User: The target is the PTS EIIA type-4 domain-containing protein from Sneathia.

Target sequence: MDKQFVVITHGKFAEGIKNSLEMLIGKQENLIAVSCYVDEKFNLEKTVKNIIEEYKDKKIVFCTDIFGGSVNNYLSSLVNDVDKFLVTGINLSLLIELVSDQENDNCNELLELSVMEARNQLKQCKKILLEESEEDF

Starting nanobody binder, numbered sequentially along the chain: QVQLVESGGGLVQAGGSLRLSCAASGSIGRLISMGWYRQAPGKQRELVAAINRHGRANYADSVKGRFTISRDNAKNTVYLQMNSLKPGDTAVYYCNLFIRQEGEFRQYWGQGTQVTVSS

All structures and binding outcomes here are computed rather than measured.

Tag the binder's p.Arg30Phe mutant against the start: better, worse or tie?

Model: A predicted tie, so the start remains the reference. CDR1's Arg30 forms a salt bridge with target Glu97, while neutral Phe only grazes target Asp101. Some CDR3 contacts with target Glu117 and Gln121 also go, yet these losses appear tolerable.

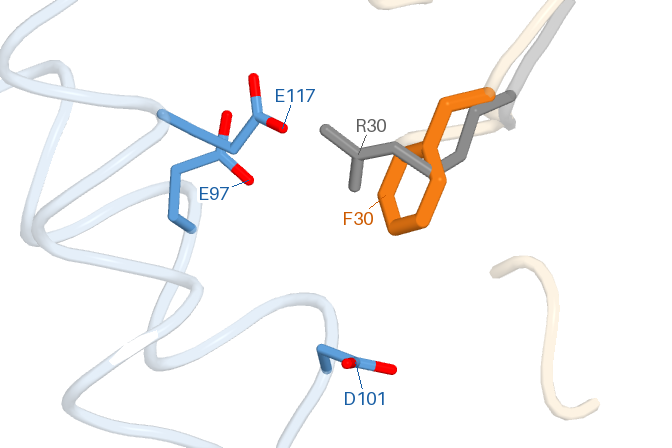
The p.Arg30Phe change near target Glu97, Asp101 and Glu117, with the old side chain gray, the new one orange and target residues blue. Dashes in these pictures mark polar contacts in a single prediction; only those that persist from model to model count as bonds in the text.

User: Sort p.Tyr59Gln: stronger binder, weaker binder or no change?

Model: A stronger binder, as modelled, and the new reference. CDR2's Tyr59 brushes target Lys27, and Gln makes no lasting contact. Its neighbour Asn58, however, gains a hydrogen bond to the backbone of target Ile25, so the benefit may be indirect.

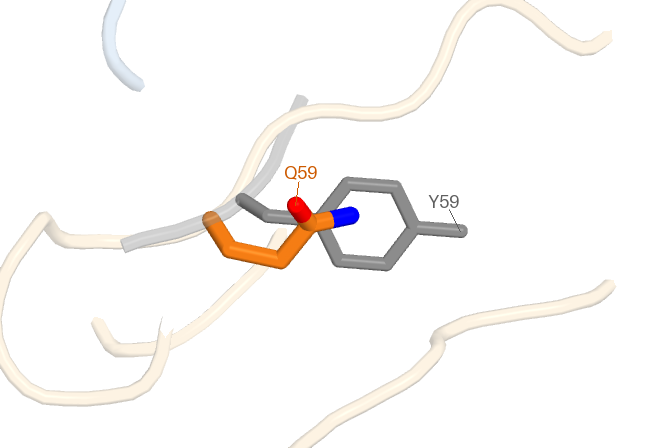
The p.Tyr59Gln change, with no target residue near enough to draw.

User: Is p.Ile28Phe favourable for binding?

Model: It is predicted to be neutral, and is not kept. Neither side chain engages the target from this CDR1 position. Binder Ser33 loses contact with target Ile25, and binder Tyr37 its hydrogen bond to target Leu24's backbone, at little apparent cost.

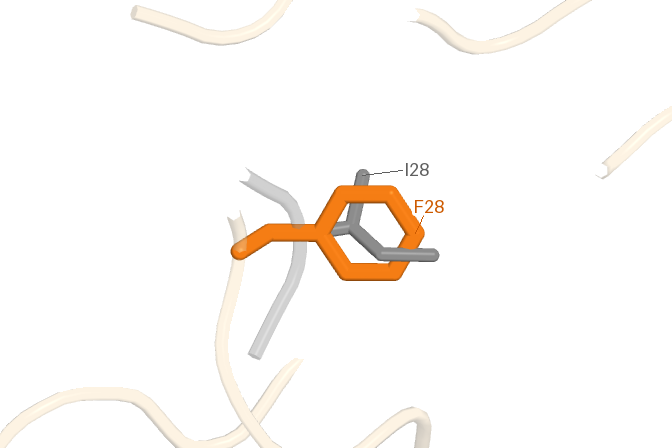
The p.Ile28Phe change, with no target residue within drawing range.

User: Is binding gained or reduced with p.Arg53Lys plus p.Phe105Val?

Model: Greatly reduced in the prediction, so the reference stands. In it, CDR2's Arg53 pairs with target Asp101, and CDR3's Phe105 rests against target Ser93, Ile96 and Gln121. The mutant cannot be placed reliably. Val may be too small to replace the ring, but either change could be responsible.

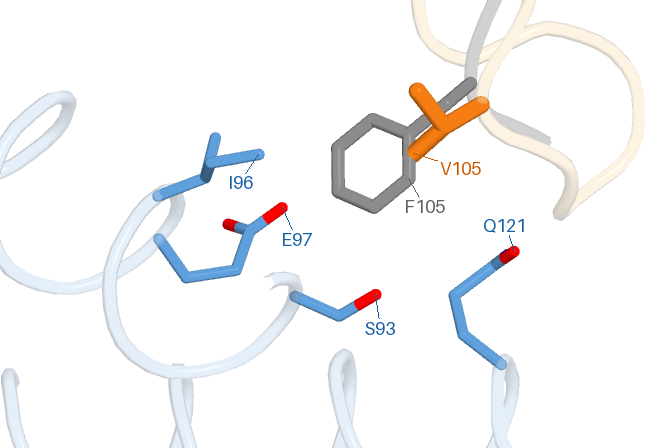
The p.Phe105Val change with target Ser93, Ile96, Glu97 and Gln121.

User: Is binding enhanced by p.Ser33Arg with p.Arg100Tyr?

Model: No, predicted binding is sharply diminished, and both are dropped. CDR1's Ser33 sits against target Ile25, while CDR3's Arg100 forms salt bridges with target Glu97 and Glu117. No trustworthy arrangement emerges for the mutant. Crowding at 33 and lost charge at 100 are both plausible causes.

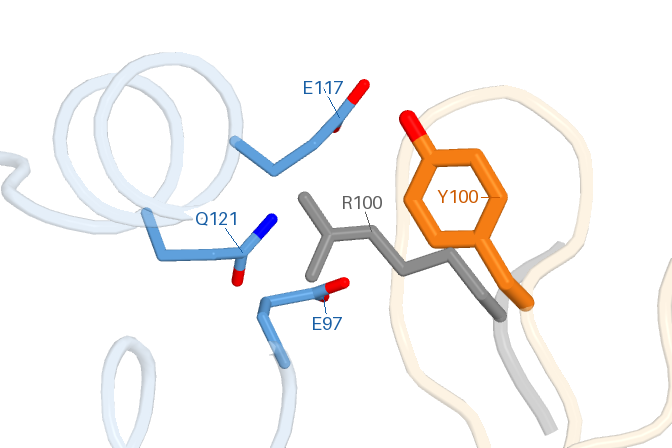
The p.Arg100Tyr change, overlaid on the earlier pose, with target Glu97, Glu117 and Gln121.

User: How would you tag p.Asn52Tyr with p.Tyr108His?

Model: Worse, by prediction, so neither is kept. CDR2's Asn52 only skims target Ser100 and Glu103, whereas Tyr lies against target Ile25 and hydrogen-bonds to its backbone and to target Gln28. In CDR3, His108 loses Tyr's faint touch on target Glu135. Binder Ser33 and Leu47 lose target Ile25, and binder Tyr37 its bond to target Met23. The new ring may displace these contacts, though its effect is not isolated.

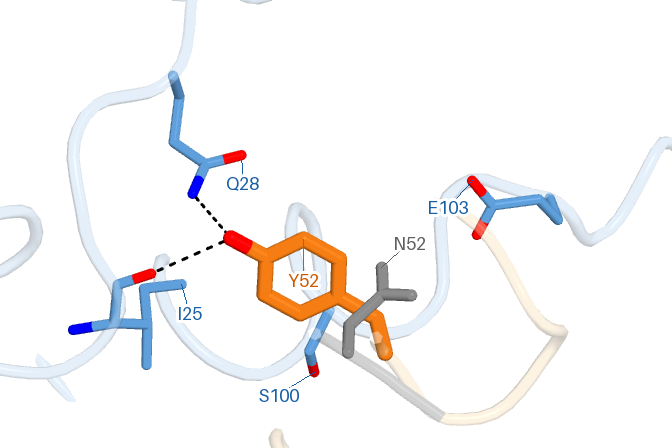
The p.Asn52Tyr change with target Ile25, Gln28, Ser100 and Glu103.

User: Which bin fits p.Ser33Ala with p.His54Tyr: stronger, weaker or no change?

Model: Stronger predicted binding, and both join the reference. Ala33 lies against target Ile25 as Ser did, and CDR2's Tyr54 against target Glu103 as His did. Binder Tyr37 loses its bond to target Leu24's backbone. Ala may suit a nonpolar neighbour and Tyr may offer more surface, but the contacts do not reveal which helps.

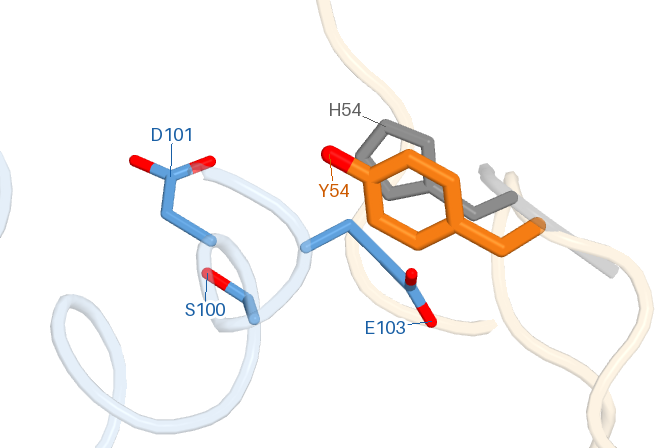
The p.His54Tyr change with target Ser100, Asp101 and Glu103.

User: Is p.Arg53Lys with p.Phe105Trp a favourable combination?

Model: No, it is computed to be strongly unfavourable, and is discarded. Lys53 keeps the salt bridge to target Asp101. Trp105 retains Phe's partners, adding contact with target Glu97 and a hydrogen bond to target Ser93. But binder Ile32 leaves target Ile96, and binder Asn58 loses its bond to target Ile25. The bulkier ring may shift the binder, although Lys could also contribute.

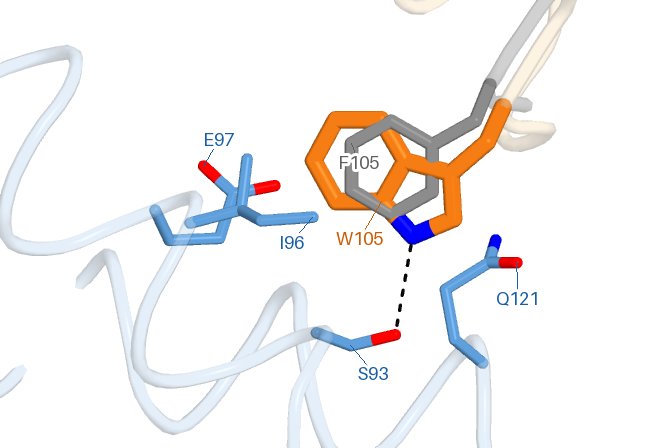
The p.Phe105Trp change with target Ser93, Ile96, Glu97 and Gln121.

User: Does p.Phe98Ile gain or reduce binding?

Model: It reduces predicted binding greatly, leaving the reference in place. CDR3's Phe98 spans target Leu24, Ile25 and Ile96, while Ile reaches only Leu24. Being hydrophobic is apparently not enough: this patch seems to need the ring's reach.

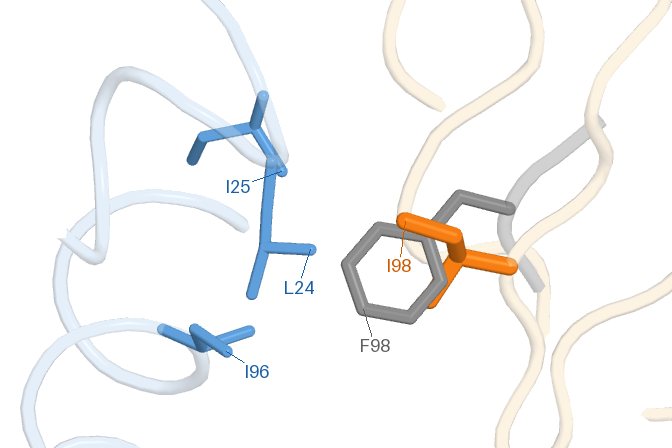
The p.Phe98Ile change with target Leu24, Ile25 and Ile96.

User: Does p.Asn58Ile enhance binding?

Model: No, modelled binding falls steeply, so Asn stays. Both side chains touch target Gly26, but Ile cannot make Asn's hydrogen bond to the backbone of target Ile25. That bond probably helps anchor CDR2.

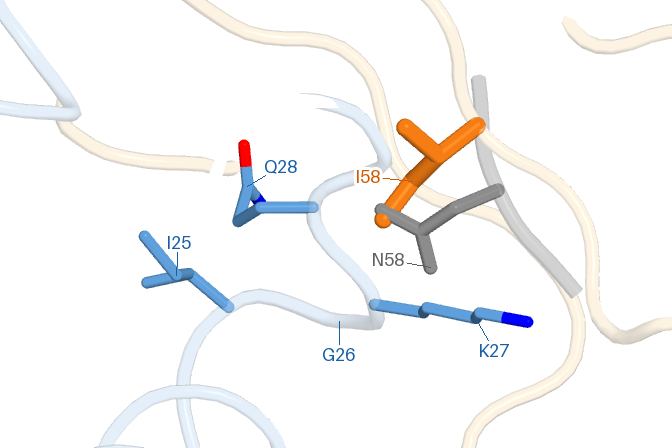
The p.Asn58Ile change with target Ile25, Gly26, Lys27 and Gln28.

User: Better, worse or tie for p.Arg53Lys with p.Phe98Tyr?

Model: Far worse in the predictions, and not adopted. With no credible placement, it is unclear what becomes of Arg53's pairing with target Asp101 or Phe98's hydrophobic contacts. A hydroxyl may be unwelcome among target Leu24, Ile25 and Ile96. Yet every mutant carrying Lys53 fares badly, and it never appears alone, so the cause stays open.

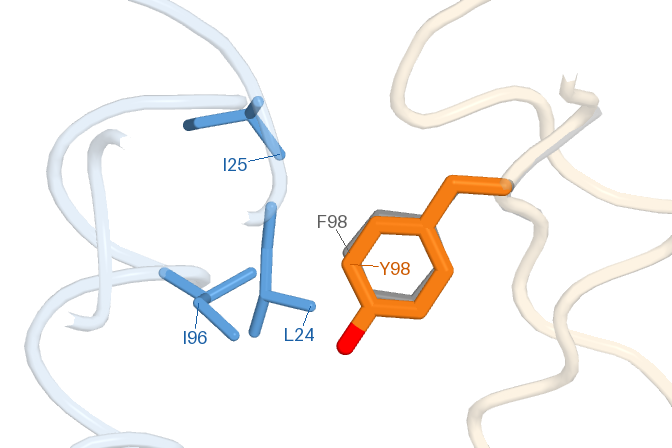
The p.Phe98Tyr change with target Leu24, Ile25 and Ile96.

User: Does p.Asn58His sort as stronger, weaker or no change?

Model: Weaker, as computed, so the reference holds. His keeps contact with target Gly26 and adds target Lys27, but its hydrogen bond goes to Lys27's backbone instead of Ile25's. The drop is milder than with Ile58, suggesting that a substitute bond only partly compensates.

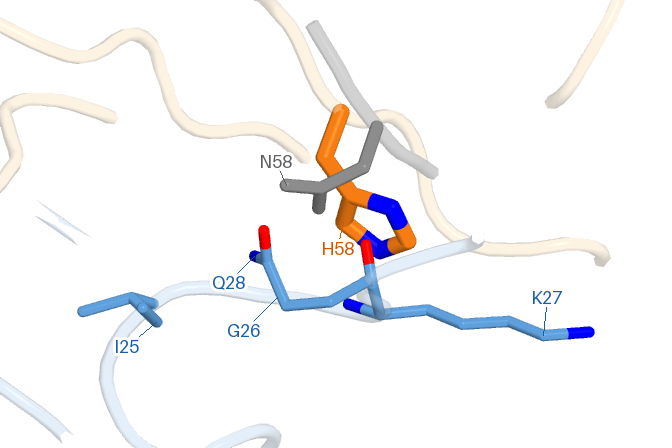
The p.Asn58His change with target Ile25, Gly26, Lys27 and Gln28.

User: Would p.Glu104Met be favourable?

Model: Neither favourable nor harmful, by prediction, and Glu is retained. CDR3's Glu104 pairs with target Lys123, whereas Met just brushes target Gln121. Binder Tyr54 gains a hydrogen bond to target Asp101, so the salt bridge is either dispensable or offset.

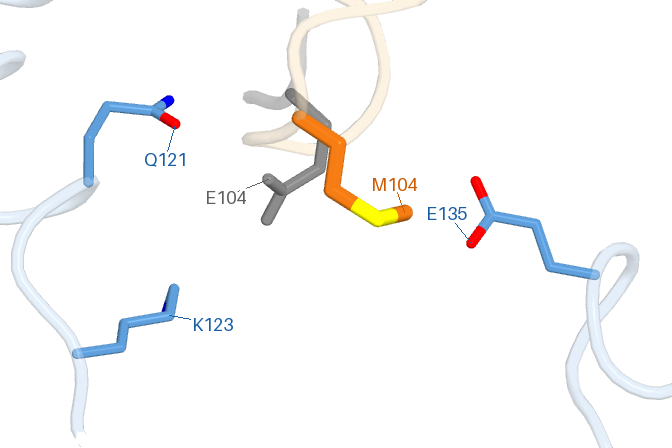
The p.Glu104Met change with target Gln121, Lys123 and Glu135.

User: With p.Phe105Tyr, is binding gained or reduced?

Model: Gained, in the model, making this the reference. Tyr keeps Phe's contacts with target Ser93, Ile96 and Gln121 and adds a hydrogen bond to target Glu97. Binder Tyr54 also bonds to target Asp101, while binder Arg30 and Glu104 lose their salt bridges to target Glu97 and Lys123. The hydroxyl likely adds a polar partner without disturbing the ring's fit.

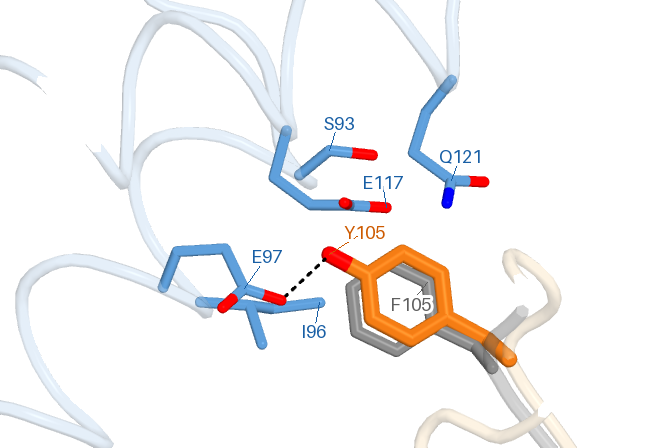
The p.Phe105Tyr change with target Ser93, Ile96, Glu97, Glu117 and Gln121.

User: Is binding enhanced by p.Ile32Ala?

Model: No, it is predicted to be diminished, so Ile stays. CDR1's Ile32 nestles against target Ile96, while Ala only grazes target Ile25, Ile96 and Ser100. Binder Arg53 gains a hydrogen bond to target Ser100's backbone, apparently too little to repay the lost hydrophobic contact.

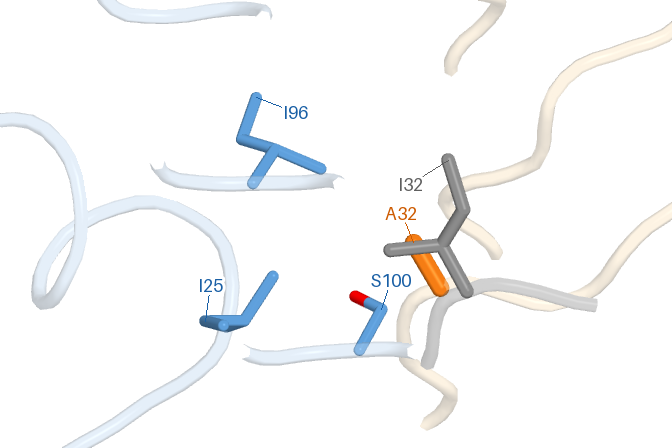
The p.Ile32Ala change with target Ile25, Ile96 and Ser100.

User: Which design is best overall, and what does this target want?

Model: The best carries p.Ser33Ala, p.His54Tyr, p.Tyr59Gln and p.Phe105Tyr. It is predicted to bind far better than the start, with a confidently modelled interface.

Final sequence: QVQLVESGGGLVQAGGSLRLSCAASGSIGRLIAMGWYRQAPGKQRELVAAINRYGRANQADSVKGRFTISRDNAKNTVYLQMNSLKPGDTAVYYCNLFIRQEGEYRQYWGQGTQVTVSS

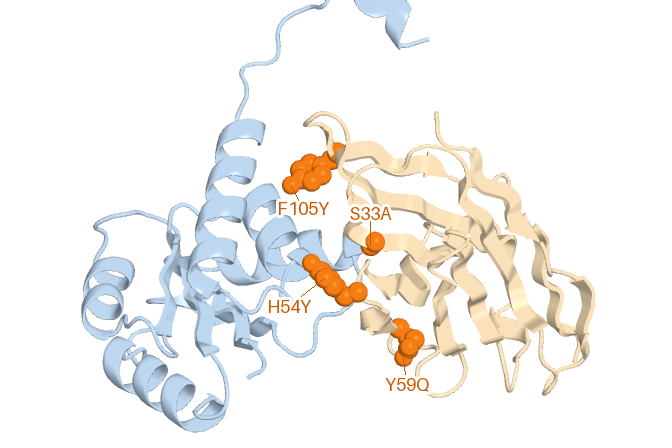
The final complex, with the target pale blue, the binder pale orange and side chains differing from the start as orange spheres.

The predictions favour close hydrophobic cover of target Leu24, Ile25 and Ile96, with Phe at binder position 98 and Ile at 32. At 105 they favour Tyr, whose ring meets target Ile96 while its hydroxyl can reach target Glu97. Binder Asn58 is preferred for bonding to target Ile25's backbone, with Gln beside it at 59. Small Ala33 and aromatic Tyr54 are favoured as a pair.

Around this core, binder Arg53, Arg56 and Arg100 meet the target's acidic Asp101, Glu103, Glu97 and Glu117, though none is tested alone. Binder positions 28, 30 and 104 tolerate the changes tried.

The predictions argue against shrinking binder residues 32 or 98, or replacing Asn58 with Ile or His. Lys53, Val105, Trp105, Tyr98, Arg33, Tyr100, Tyr52 and His108 in the binder warrant caution, with the caveat that each fares poorly only as part of a pair.